Interviewer: The target is a DUF3102 domain-containing protein from Bradyrhizobium: MTSAEQFNYDQVEPDKAEELRELAGVIRLGVRLLTRTAVEIGRSLTEAKTGLPGRVFLKWCRLEAGFEPRTAQLYMNLAALYERYGEDVYHVPLSAALDLAAPSVDEATCVDILARARRGERLTVEFVKECIRRAKSKAGNPDESVSEGAAAISNMLANEIGIATKMALQKYLGASPGAHDRLFMKSFRERIAKDLRQNSVRVRMPLTHRLPAA

The starting design is a 91-residue minibinder: MSKKEKKIEEDKELLKEIRKDLKSVGRALKKAVKDSKGDKKQIRILEFGAEEFIDLFSDFLEEMFGDNEELQEIADEILQEFYEIFDEVFA

How does it sit?

Designer: Every structure and outcome here is a computed prediction, untested by experiment. Binder helix 2 lies centrally, setting F53, L56, F57 and F60 against a hydrophobic patch that includes target L157, L169, Y172 and F188. Helix 1 runs along target M156 to T165, and helix 3 reaches target L58, R62 and Q73.

Interviewer: The first step pairs F48Y and S58E in helix 2. F48 rests on target S104, K136 and F184, and S58 on target R70. How does the interaction change?

Designer: It is predicted to be essentially unaltered. Y48 keeps only F184, and E58 hardly reaches R70, so the opposite charges seem to gain little. Neither substitution is kept.

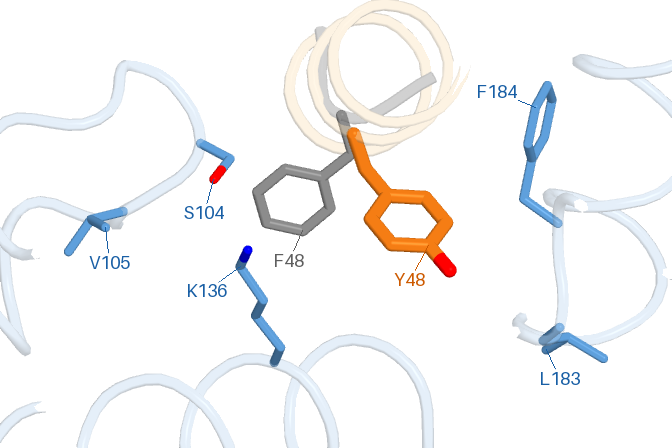
F48Y near target S104, K136 and F184, with the old side chain gray, the new one orange and target residues blue. The close-ups each come from a single predicted structure, whose polar contacts are dashed; the text follows the consensus of the predictions, so the two can differ.

Interviewer: Binder I45, in helix 2, leans on target I153. How would you classify I45E?

Designer: Neutral, as modelled. Glutamate only grazes target G149 and I153, suggesting that this hydrophobic contact is dispensable. I45 stays.

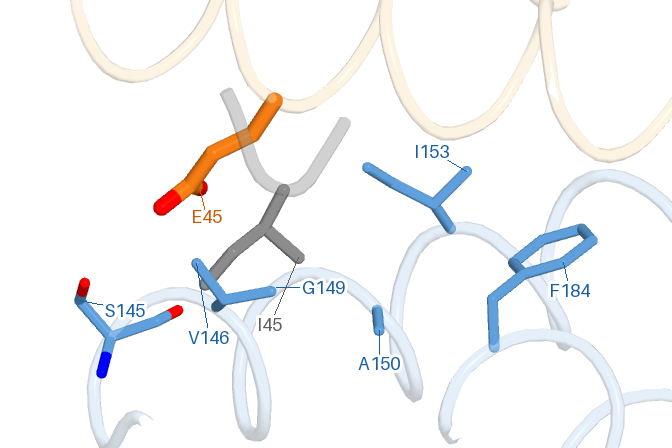
I45E beside target G149 and I153.

Interviewer: Could F48I alone, against target S104, K136 and F184, tighten the hold?

Designer: No, the predicted hold stays similar, and the starting design remains the running best. Isoleucine reaches the same residues, so an aromatic ring appears unnecessary.

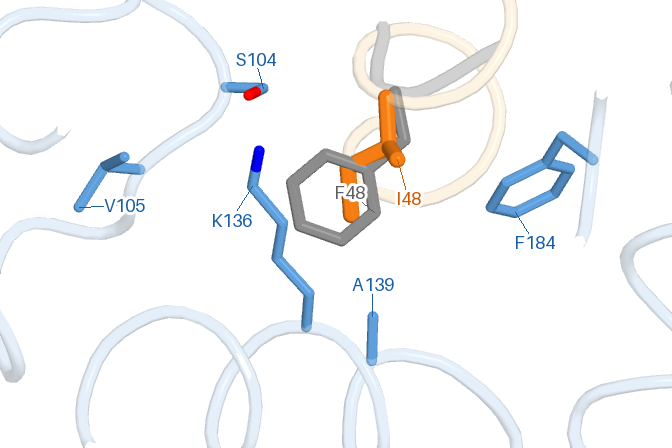
F48I among target S104, K136 and F184.

Interviewer: Suppose we combine F48I with E84D, in helix 3, where E84 has no lasting target contact. Does the binder hold on differently?

Designer: Yes, it is predicted to hold on better, and both substitutions enter the running best. I48 keeps the same neighbours, while D84 forms a salt bridge with target K49. Since F48I alone is neutral, the shorter acid probably makes the difference, though it may need I48 alongside.

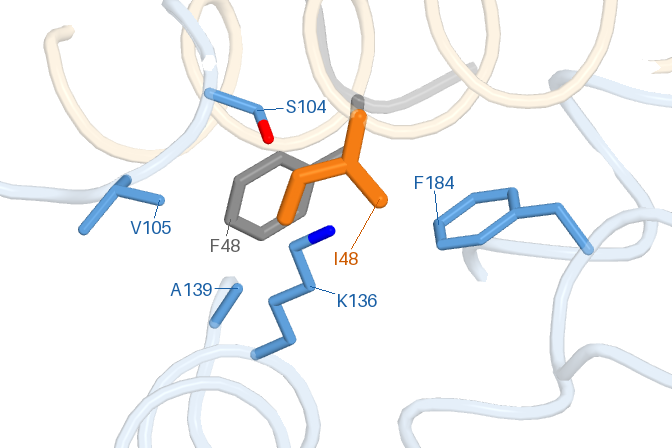
F48I, made together with E84D, near target S104, K136 and F184.

Interviewer: Binder F53 sits against target L157 and F188. What happens to binding with F53N?

Designer: It is expected to stay put. Asparagine keeps L157 but loses F188. Binder L29 and L56 regain hydrophobic contacts, which may compensate. F53 is retained.

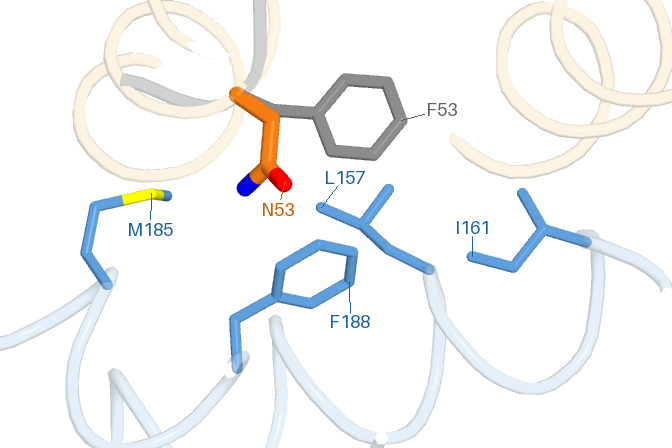
F53N facing target L157 and F188.

Interviewer: In helix 1, V25 touches target E160. Would you expect V25Q to destabilise the complex?

Designer: No, predicted stability is about the same. Glutamine hydrogen-bonds to the backbone of target L157 and touches E160 and I161. Contacts lost along helix 2 may offset that, and V25 stays.

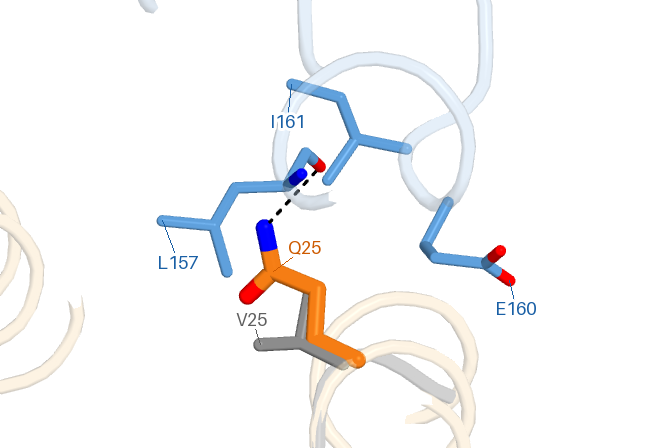
V25Q beside target L157, E160 and I161.

Interviewer: Q72, in helix 3, just brushes target E68. How does Q72K alter the interaction?

Designer: The modelled interaction is enhanced, and K72 joins the running best. Lysine forms a salt bridge with E68, so a long, positive side chain plausibly uses a charge that glutamine leaves unanswered.

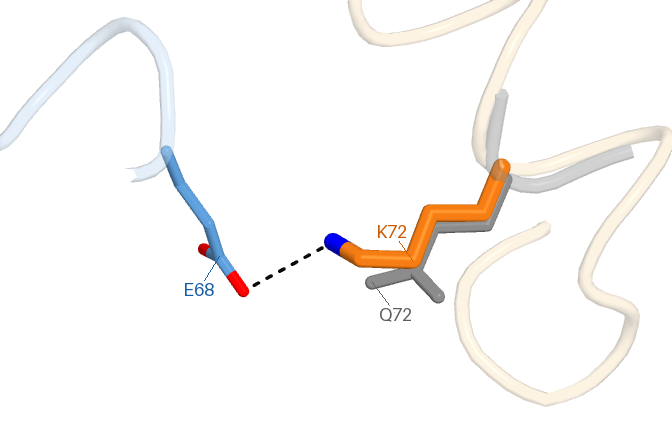
Q72K near target E68.

Interviewer: Binder I48 contacts target S104, K136 and F184. Is I48L affinity-enhancing, affinity-reducing or neutral?

Designer: Affinity-reducing, by prediction, so I48 stays. Leucine touches the same residues, and the contacts don't explain the drop. The differently placed branch may fit less well.

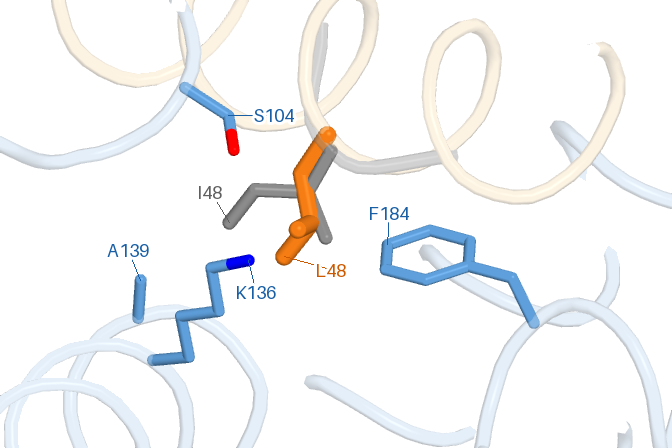
I48L among target S104, K136 and F184.

Interviewer: E47, in helix 2, lies on target P103 and S104. Could E47M give a tighter hold?

Designer: Yes, a tighter hold is predicted, and M47 enters the running best. Its partners are unchanged, but methionine probably suits the proline's nonpolar ring better than a charged group does.

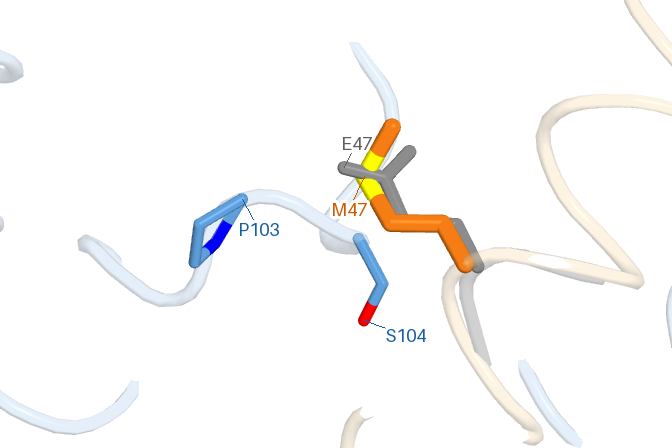
E47M against target P103 and S104.

Interviewer: Binder L46 touches target I153. If we swap in L46I, is the hold any different?

Designer: Not really, in the prediction. Isoleucine keeps that contact while binder I45 loses its own with I153. The site seems indifferent to this change in branching, and L46 remains.

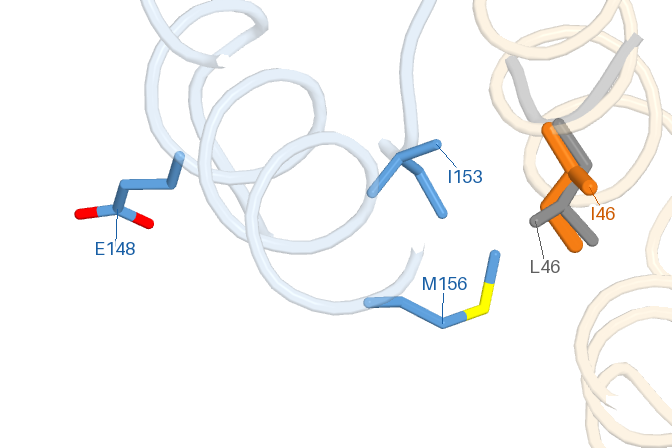
L46I next to target I153.

Interviewer: Now I45E comes with L61K, both in helix 2. I45 currently meets target I153 and F184, while L61 has no stable partner on the target. What happens to binding?

Designer: It is predicted to stay level, so neither is adopted. E45 only skims target A139, G140 and I153, and K61 finds no partner. Position 45 again looks tolerant.

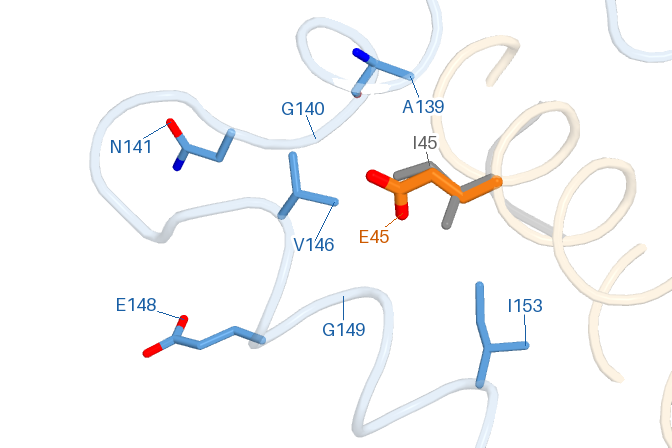
I45E, made together with L61K, near target A139, G140 and I153.

Interviewer: Take L56I with D76F. Binder L56 nestles among target L173, H180, M185 and F188, and D76, in helix 3, touches target L58 and P69. Would the pair destabilise the complex?

Designer: No, computed stability is similar. I56 keeps only H180 and M185. F76 adds contacts with target R62 and E68, but binder K72 loses its salt bridge. Gains and losses may cancel, and the running best stands.

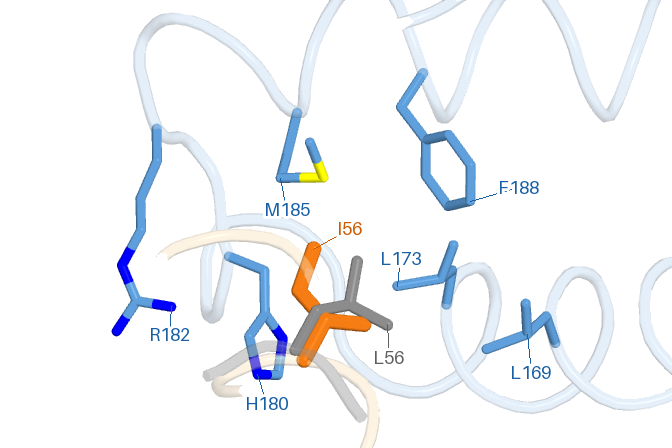
L56I, made together with D76F, among target L173, H180, M185 and F188.

Interviewer: E52, in helix 2, contacts target R182, F184 and M185 and hydrogen-bonds to the F184 backbone. What does E52V do to the interaction?

Designer: It diminishes the predicted interaction, so E52 stays. Valine touches target D181 and F184, but its side chain cannot make that hydrogen bond. Binder D55 also loses its salt bridge to target R182. Glutamate likely helps hold this polar network together.

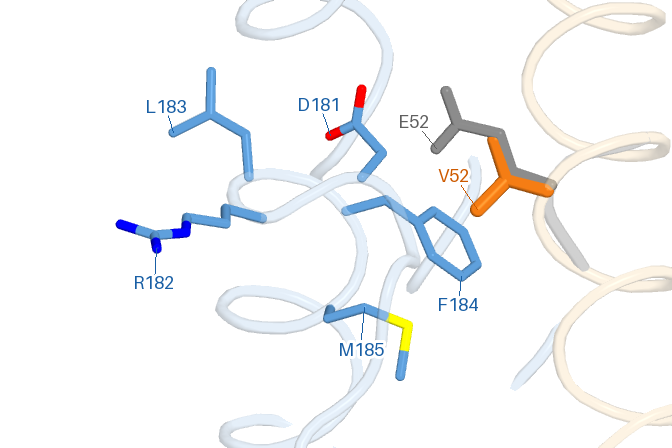
E52V near target D181, R182, F184 and M185.

Interviewer: L14, in helix 1, rests on target A164 and A168. How would you class L14R?

Designer: As neutral in the model, and it is not kept. Arginine makes no persistent target contact, which suggests that the leucine contributes little.

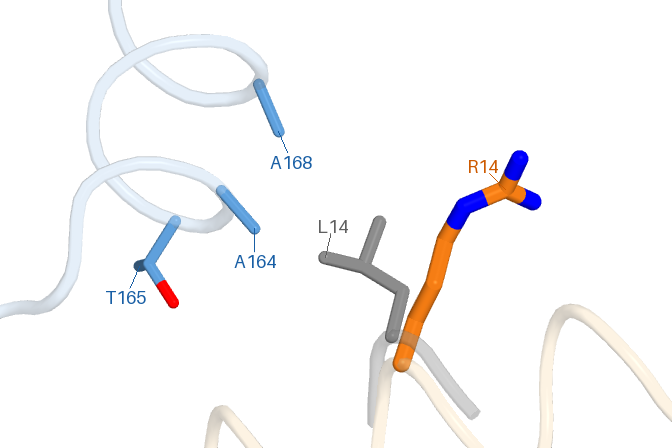
L14R near target A164 and A168.

Interviewer: Binder L46 contacts target I153, and binder F57 contacts target T165 and L169. Could L46G with F57H tighten the hold?

Designer: No, the expected hold is much the same, and neither is carried forward. Glycine scarcely meets I153, and histidine keeps only L169. The surrounding interface may be broad enough to absorb both losses.

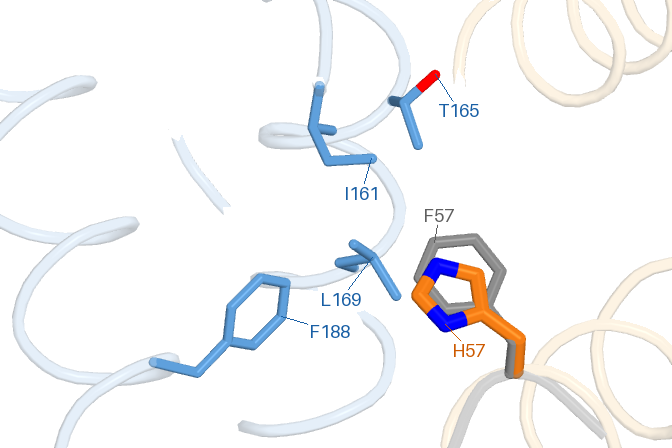
F57H, made together with L46G, facing target T165 and L169.

Interviewer: What if L14, on target A164 and A168, is changed by L14V? Does the binder hold on differently?

Designer: Not appreciably, as predicted, and L14 stays. Valine only brushes A168, while binder E17 and M64 pick up contacts nearby. As with arginine, this position appears to matter little.

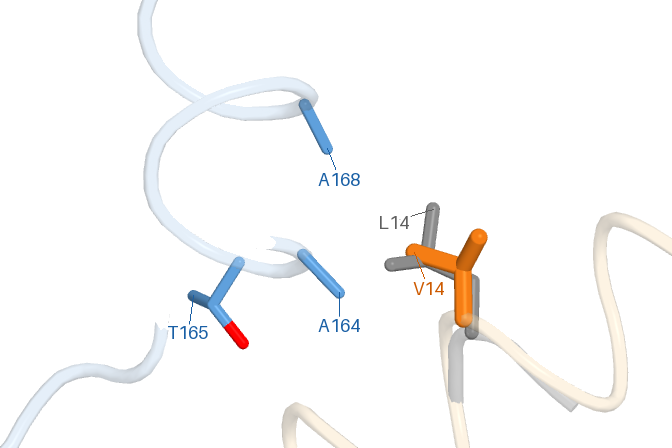
L14V near target A164 and A168.

Interviewer: Which design is best overall?

Designer: The one carrying E47M, F48I, Q72K and E84D: MSKKEKKIEEDKELLKEIRKDLKSVGRALKKAVKDSKGDKKQIRILMIGAEEFIDLFSDFLEEMFGDNEELKEIADEILQEFYDIFDEVFA

It is predicted to bind far better than the start, and its modelled interface is confident.

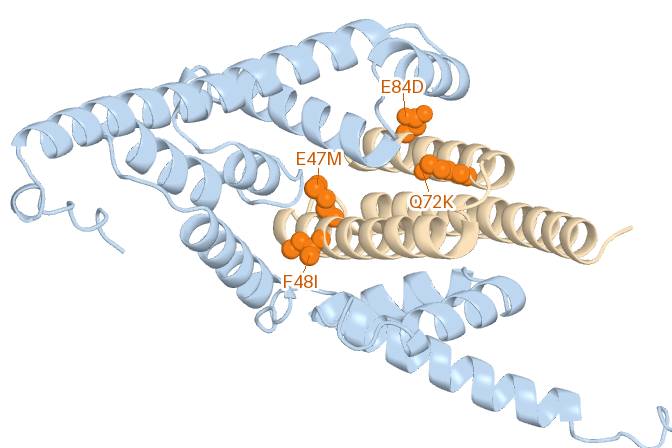
The final complex, with the target pale blue, the binder pale orange and side chains that differ from the start as orange spheres.

Interviewer: What does this target want from a binder?

Designer: The predictions favor a hydrophobic helix 2 supported by well-placed charges. Binder F53, L56, F57 and F60 cover the patch around target L169, M185 and F188, though individual contacts there can be lost without a clear cost. They favor methionine at binder 47 against target P103, isoleucine at 48 against target F184, and glutamate at 52 to reach that residue's backbone. Binder D55 and D59 pair with target R70, and helix 3 does best with lysine at 72 for target E68 and aspartate at 84 for target K49.

Binder positions 14, 25, 45 and 46 look tolerant, with no gain from the substitutions tried. The predictions argue against leucine at 48, despite its resemblance to isoleucine, and against valine at 52, where the hydrogen bond is lost.